Researcher: The surface this nanobody covers is a mostly helical patch of a bacterial glutamyl-tRNA amidotransferase, where methionine and leucine lie among charged side chains.

The target sequence is: MTLQERISADMKEAMKARDKVRLAALRDIKSKIMLAMTESAGAEALDDTAVTKILSKQLKQREDTMVIYKDQGRDDLVAEEEAQAEVIRVYLPQPMTDAELSEAVTALIAEMGATSMADMGKVMGAASAKFAGRADGKAISALVRSNLG

The starting binder is: QVQLVESGGGLVQPGGSLRLSCVASGFTSDELLTASFGWFRQAPGKEREGLSLISPSSPYRTSYSDSVKGRFTISRDNAKNTVYLQMNSLKPEDTAVYYCVALSFEADKPTAYWGQGTQVTVSS

Predicted structure:
Amino acid sequence: MTLQERISADMKEAMKARDKVRLAALRDIKSKIMLAMTESAGAEALDDTAVTKILSKQLKQREDTMVIYKDQGRDDLVAEEEAQAEVIRVYLPQPMTDAELSEAVTALIAEMGATSMADMGKVMGAASAKFAGRADGKAISALVRSNLG
Amino acid sequence: QVQLVESGGGLVQPGGSLRLSCVASGFTSDELLTASFGWFRQAPGKEREGLSLISPSSPYRTSYSDSVKGRFTISRDNAKNTVYLQMNSLKPEDTAVYYCVALSFEADKPTAYWGQGTQVTVSS
């Protein structure tokens, strides 16, 4: 079962259960998937890599919005964002700790034989693909720079 | 019967601005509260390009393609059943037919509703 198929099935179950929080998160995800499919000259499905990228961006958005609402003293909105973030996390692999990511980036760079900032583009491409959904792109970039520079 | 009608297109010089409107009718109150709206465009000989999406209710979540981020702004006014696309810093590459889309999940099956489109031409 593809990730897209799982999301569609879970949305049907959330509708039956009248689960408003789950529906809100899944509805936004599904809308992004439908738009992406329409751009691809009528593509009938996205692969799991593309769906994972959408999910990661959606989670990041909720996390960033929680910070904003918390600064505004809007705990009611923070709680809603947090609940939606948890729905999204179900579809993503477990996030990497800082230590796990640092070790994995170091290992990737060694495996690729990368030695300088001239290799930055190749390393970032590989790292972004390998760690999709498990690590923040800014964190990956900082670690890659640290290892190559 | 759900209907989307775009307006506000036309001819504009490079660097200019246009504001597109999309009036939605035929939605039940529940459908409108759960519908996401977006904008697409299609230039001659090119594939359709998704530009922007806005969530059903406040606080609205918006998203933009990289090609228009920072220049285009989507908004909606549910009291008027209207979705807007403010287009600034227009370029000849923005020349296309612009379509409003509504994504409804009220039925068991997700449904996309499309408008007929409005022409935007950016030229000297």

Numbering runs sequentially along each chain, without an antibody scheme. How are candidates judged?

Modeller: Each is built on the best design so far, the reference, and compared with it. All changes are in the binder. The structures and outcomes come from a computational model, so they are plausible predictions that no measurement has verified.

Researcher: Does binding rise after L53W, in CDR2?

Modeller: No, predicted binding falls sharply. Leu53 rests against the target's Ser31, Lys32 and Leu35, whereas the tryptophan candidate has no reliable placement. Its double ring is probably too bulky for that space.

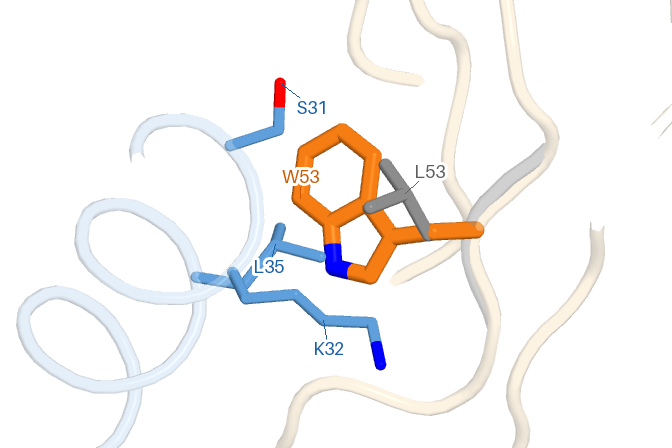
L53W is laid onto the reference pose, with the old side chain gray, the new one orange, and target Ser31, Lys32 and Leu35 blue. Here and below, any dashes link polar atoms that lie close in one sampled model; the text counts only contacts that most of the models share.

Researcher: Does binding survive R61K, also in CDR2, intact?

Modeller: No, it is predicted to weaken greatly. Arg61 forms salt bridges with target Asp28 and Glu81 while lying against the like-charged Arg62. Lysine keeps the charge but yields no dependable pose, suggesting that arginine's reach and broad, hydrogen-bonding tip matter.

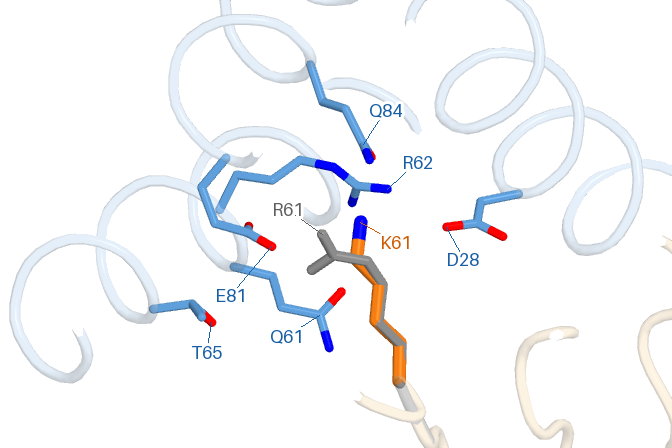
R61K is overlaid on the reference pose near target Asp28, Arg62 and Glu81.

Researcher: For L32Y, in CDR1, which way does binding move?

Modeller: Neither way appreciably, in the model. Both leucine and tyrosine lack lasting contact with the target, which may explain the tolerance. Leu32 stays.

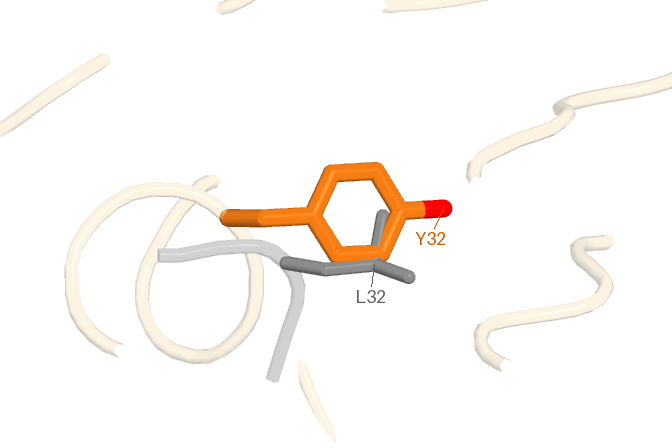
L32Y is shown with no target residue near enough to draw.

Researcher: Is binding stronger after P56S, in CDR2?

Modeller: No, predicted binding stays about level. Proline grazes target Arg27 and Asp28, and serine grazes only Arg27. The rigid ring seems to contribute little here, but replacing it brings no advantage.

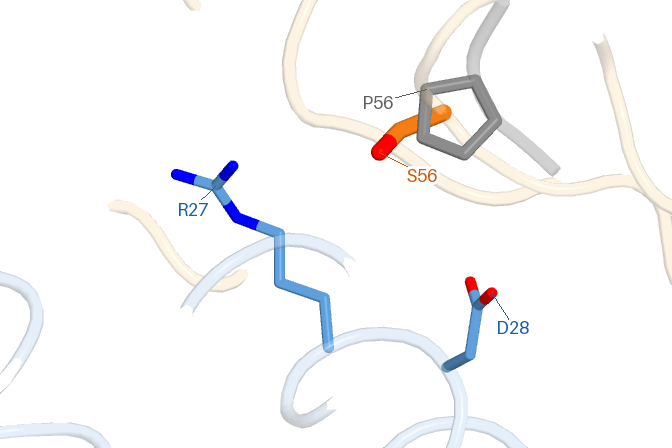
P56S appears beside target Arg27 and Asp28.

Researcher: Does binding hold up under T34N, in CDR1?

Modeller: Yes, it is predicted to be essentially unchanged. Thr34 leans on target Arg27, and asparagine keeps that contact while adding a hydrogen bond. The bond may merely replace one made with water. The change is not kept.

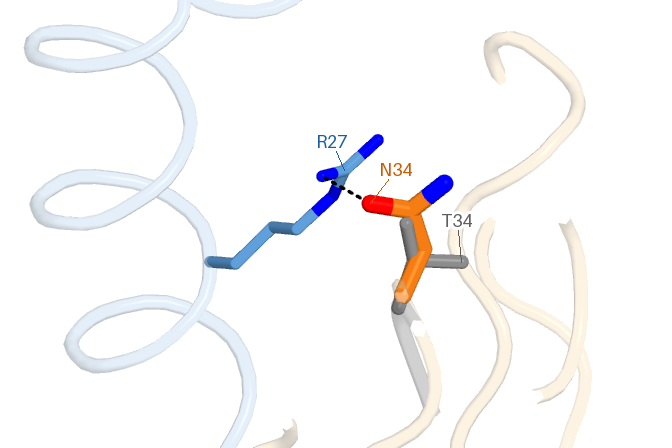
T34N is shown with target Arg27.

Researcher: What direction does binding take with L103A, in CDR3?

Modeller: Downward: modelled binding deteriorates. Leu103 sits against target Ser31, and with alanine the binder's position becomes uncertain. A lone methyl group probably leaves too much space unfilled.

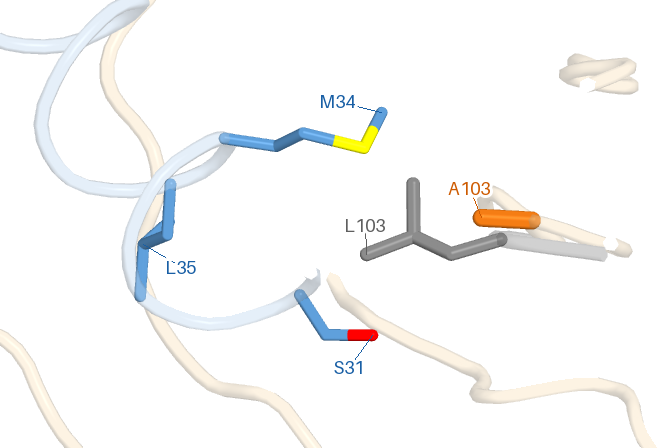
L103A faces target Ser31, Met34 and Leu35.

Researcher: Does binding rise when R61Y is paired with F105I, in CDR3?

Modeller: No, it is expected to fall, and no clear pose emerges. In the reference, Phe105 nestles among target Met11, Arg27, Lys30, Ser31 and Met34. Isoleucine lacks its flat ring, and tyrosine cannot make Arg61's salt bridges. Either loss could be responsible.

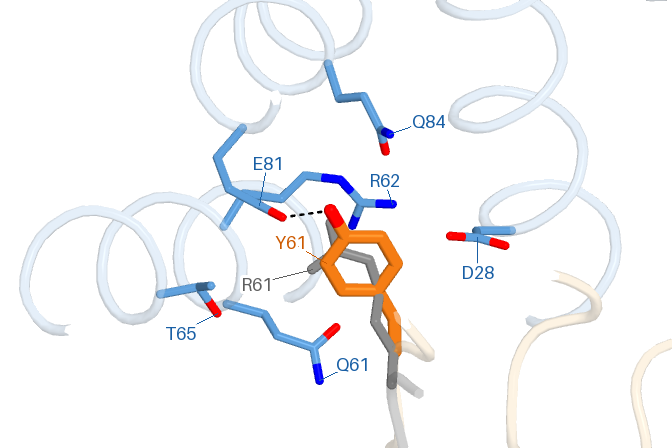
R61Y, one of the paired changes, appears near target Asp28, Arg62 and Glu81.

Researcher: Does binding survive F105Y alone?

Modeller: No, it weakens severely in the prediction, leaving no trustworthy pose. Tyrosine adds just a hydroxyl, but the site between target Met11 and Met34 may offer that group neither room nor a hydrogen-bond partner.

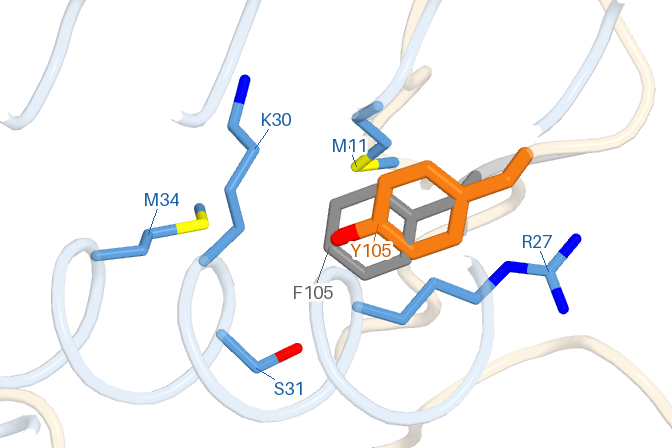
F105Y is shown among target Met11, Arg27, Lys30, Ser31 and Met34.

Researcher: Which way does binding go with S36L, in CDR1?

Modeller: Steeply downward, by the model's account. Ser36 hydrogen-bonds to target Ser31. Leucine's side chain cannot do that and may crowd its neighbours, though without a settled pose the cause remains uncertain.

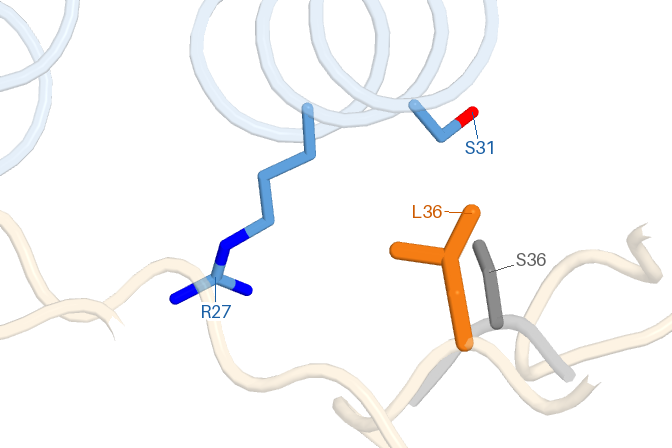
S36L lies near target Arg27 and Ser31.

Researcher: Does L53M raise binding?

Modeller: No, computed binding drops a long way. Methionine is hydrophobic too, yet the model cannot place this candidate with confidence. Given the tryptophan result, the surface at target Ser31, Lys32 and Leu35 seems to prefer leucine's compact, branched shape.

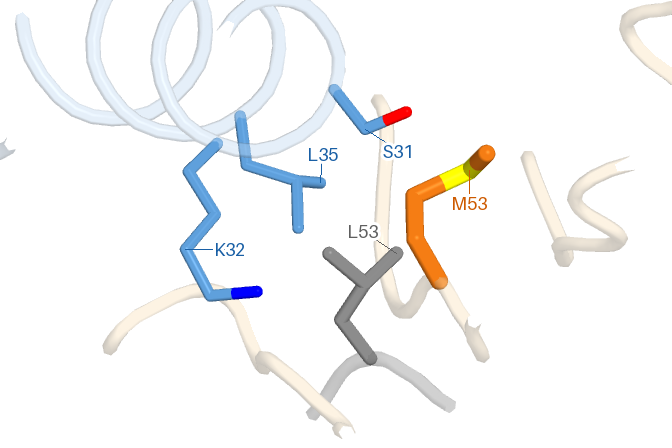
L53M appears with target Ser31, Lys32 and Leu35.

Researcher: Does binding withstand R61E together with F105A?

Modeller: No, it is predicted to be much weaker, with no convincing placement. Glutamate would bring negative charge toward target Asp28 and Glu81, formerly salt-bridge partners, while alanine removes the ring between the target methionines. Their separate effects are unknown.

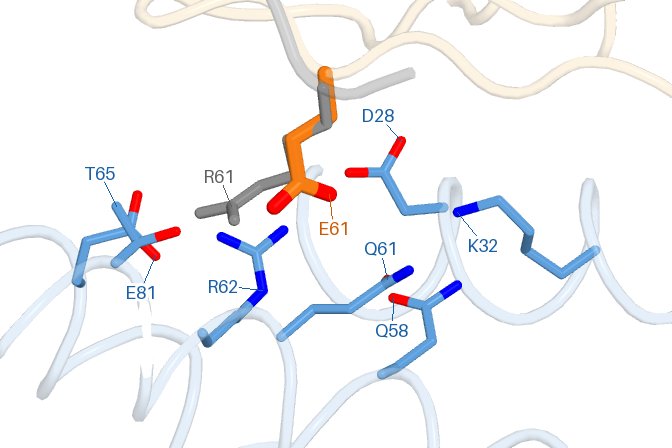
R61E, one change of the pair, is shown near target Asp28, Lys32, Arg62 and Glu81.

Researcher: For S55N, in CDR2, what is the direction?

Modeller: Upward: predicted binding improves, and this candidate becomes the reference. Serine only brushes target Asp28, and asparagine brushes both it and Arg27, which hardly explains the gain. However, the pose shifts. Binder Thr34 moves from target Arg27 to Met11, and binder Gly50 switches its backbone hydrogen bond from target Glu39 to Thr38. Binder Arg61 gains packing against target Asp28, while binder Phe40 leaves target Leu35. The benefit may lie in this resettling.

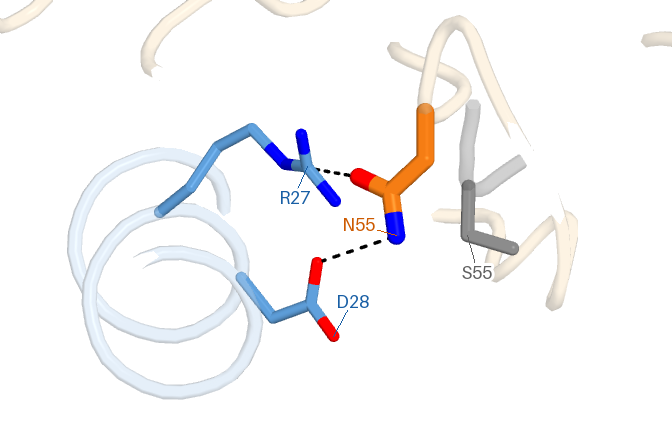
S55N sits beside target Arg27 and Asp28.

Researcher: With Asn55 in place, does binding rise after D30E, in CDR1?

Modeller: No, it falls in the model. Asp30 touches target Met15 and forms a salt bridge with Arg18, but glutamate holds neither. Binder Thr34 and Arg61 also lose their new packing, and binder Asp66 loses a backbone hydrogen bond to target Glu39. The extra methylene probably misplaces the charge.

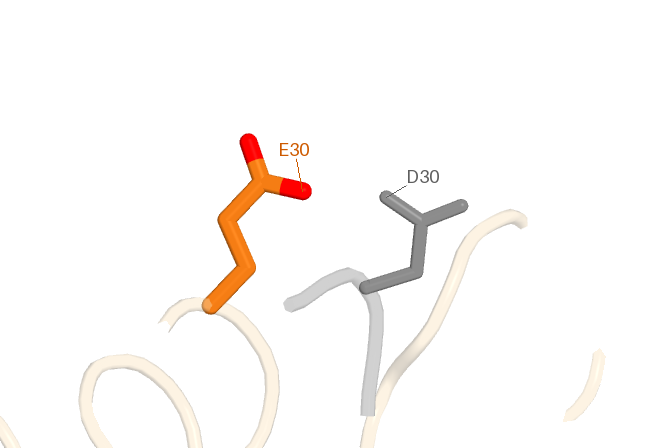
D30E is shown with the old binder laid onto the new pose and no target residue close enough to draw.

Researcher: Does binding stay intact with S57E, in CDR2?

Modeller: Yes, it is predicted to be about the same. Ser57 has no stable contact, whereas glutamate lies against target Ala24 and Arg27 and forms a salt bridge with the latter. The pose shifts, though, exchanging the contacts gained elsewhere with S55N for ones resembling the starting design's. That trade, or the cost of stripping water from the charges, may cancel the benefit. The reference stands.

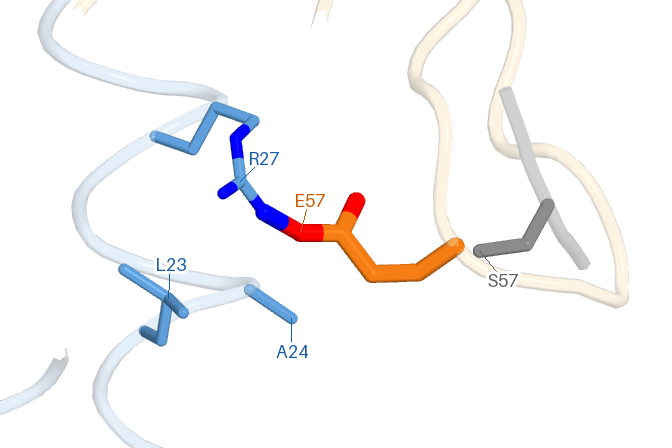
S57E appears with target Leu23, Ala24 and Arg27.

Researcher: Where does S36V take binding?

Modeller: Far downward, according to the prediction. Valine gives up serine's hydrogen bond to target Ser31 and presses against Arg27 and Ser31 instead. The binder shifts, gaining some packing but losing the contacts its Thr34, Gly50 and Arg61 acquired with S55N. In this setting, the new packing apparently cannot repay those losses.

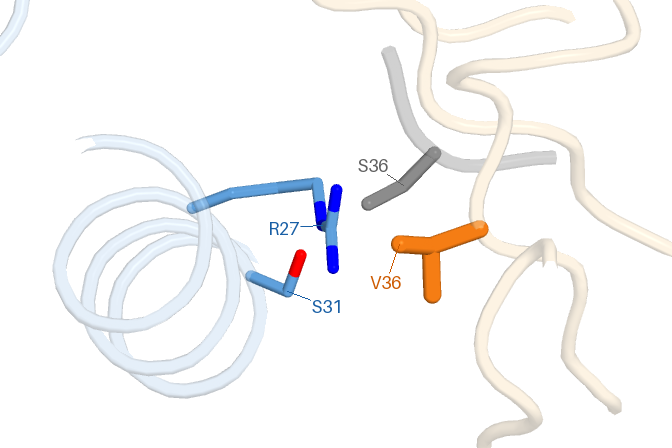
S36V is shown against target Arg27 and Ser31.

Researcher: Does binding rise with S57E and L103F together?

Modeller: Yes, predicted binding rises, and both enter the reference. Leu103 only skims target Met34, while phenylalanine rests on Met34 and Leu35. Glu57 again reaches target Ala24 and bridges to Arg27. As the pose shifts, binder Phe40 regains target Leu35, and binder Arg48 hydrogen-bonds to the backbone of target Thr38. Since S57E alone is neutral, the larger ring probably supplies the gain by covering hydrophobic surface, though it may need Glu57 alongside.

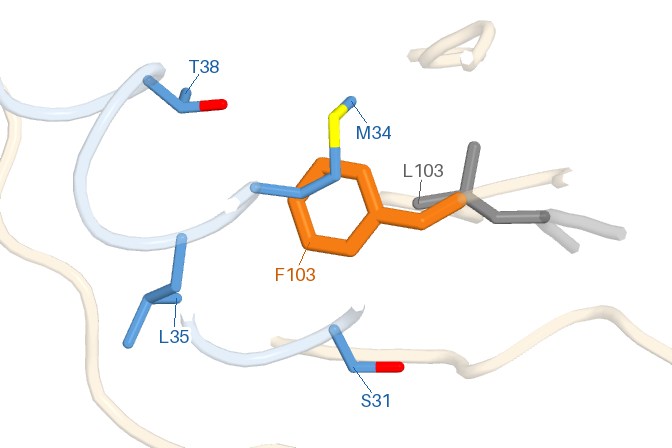
L103F, one of the two changes, faces target Ser31, Met34, Leu35 and Thr38.

Researcher: On this reference, does binding survive S36V intact?

Modeller: Yes, and it is predicted to improve, so Val36 is kept. Valine again trades the hydrogen bond for packing on target Arg27 and Ser31, but now the pose holds. Binder Phe103 gains contact with target Ser31, and Glu57 keeps its salt bridge while losing packing on target Arg27. Glu57 and Phe103 may steady an arrangement in which valine fits.

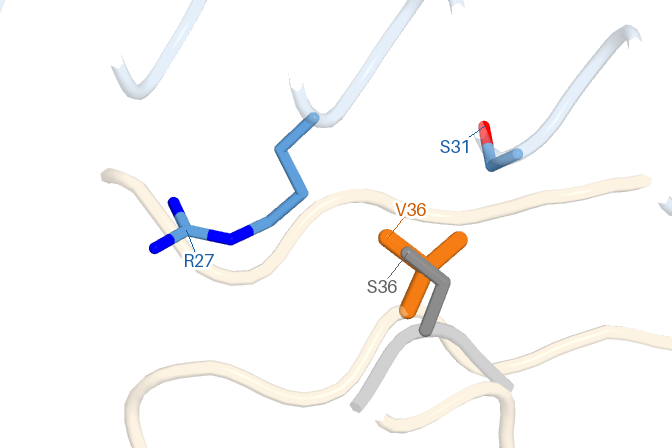
S36V appears next to target Arg27 and Ser31.

Researcher: For N55K with F105D, which way does binding move?

Modeller: Sharply downward in the model, with no credible pose. In the reference, Asn55 now lies against target Asp28 and hydrogen-bonds to it. Lysine may be too long there, and aspartate puts a charge into Phe105's largely nonpolar seat. Neither can be blamed alone, and neither is kept.

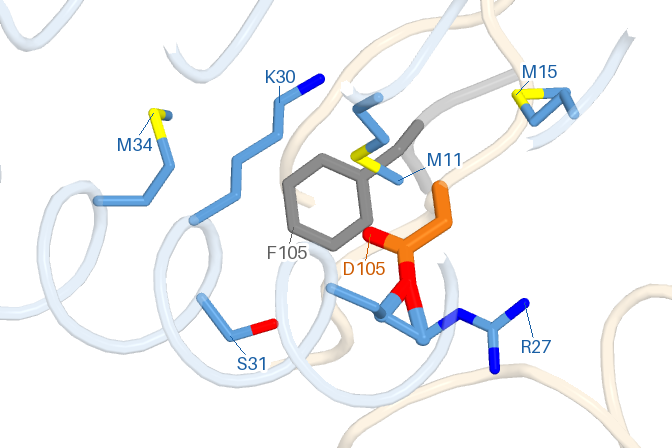
F105D, one member of the pair, is shown among target Met11, Arg27, Lys30 and Met34.

Researcher: Which design is best overall?

Modeller: The one carrying S36V, S55N, S57E and L103F, which is predicted to bind far better than the start and has a confidently modelled interface.

Its sequence is: QVQLVESGGGLVQPGGSLRLSCVASGFTSDELLTAVFGWFRQAPGKEREGLSLINPESPYRTSYSDSVKGRFTISRDNAKNTVYLQMNSLKPEDTAVYYCVAFSFEADKPTAYWGQGTQVTVSS

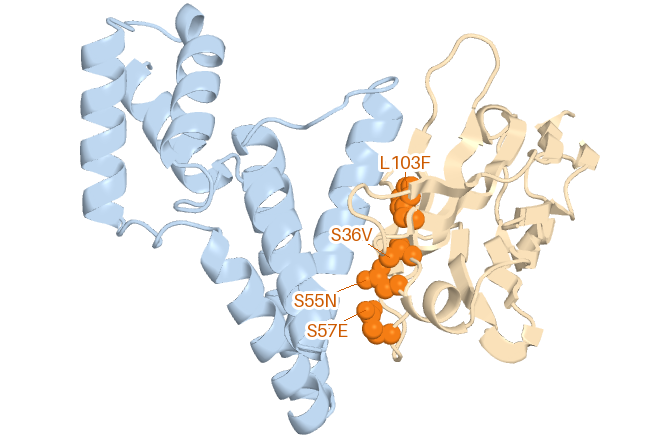
The final complex shows the target in pale blue, the binder in pale orange, and side chains differing from the start as orange spheres.

Researcher: What does this target want from a binder?

Modeller: The predictions favor a closely fitted hydrophobic centre around target Ser31, Met34 and Leu35. The binder supplies it with phenylalanines at 103 and 105 and leucine at 53, flanked by Phe40, Pro110 and Trp114. Valine at 36 is favored only in the candidate that also has Glu57 and Phe103, so a change's value can depend on the rest of the design.

Around that centre, they favor polar side chains of suitable reach: binder Asn55 for target Asp28, binder Arg61 for target Glu81 and Gln84, and aspartate over glutamate at binder position 30. Glu57 pairs with target Arg27, although it brings no predicted gain alone.

They argue against tryptophan or methionine at 53, leucine at 36, alanine at 103, and even the seemingly mild swaps to lysine at 61 or tyrosine at 105. On this surface, shape appears to matter as much as chemical class.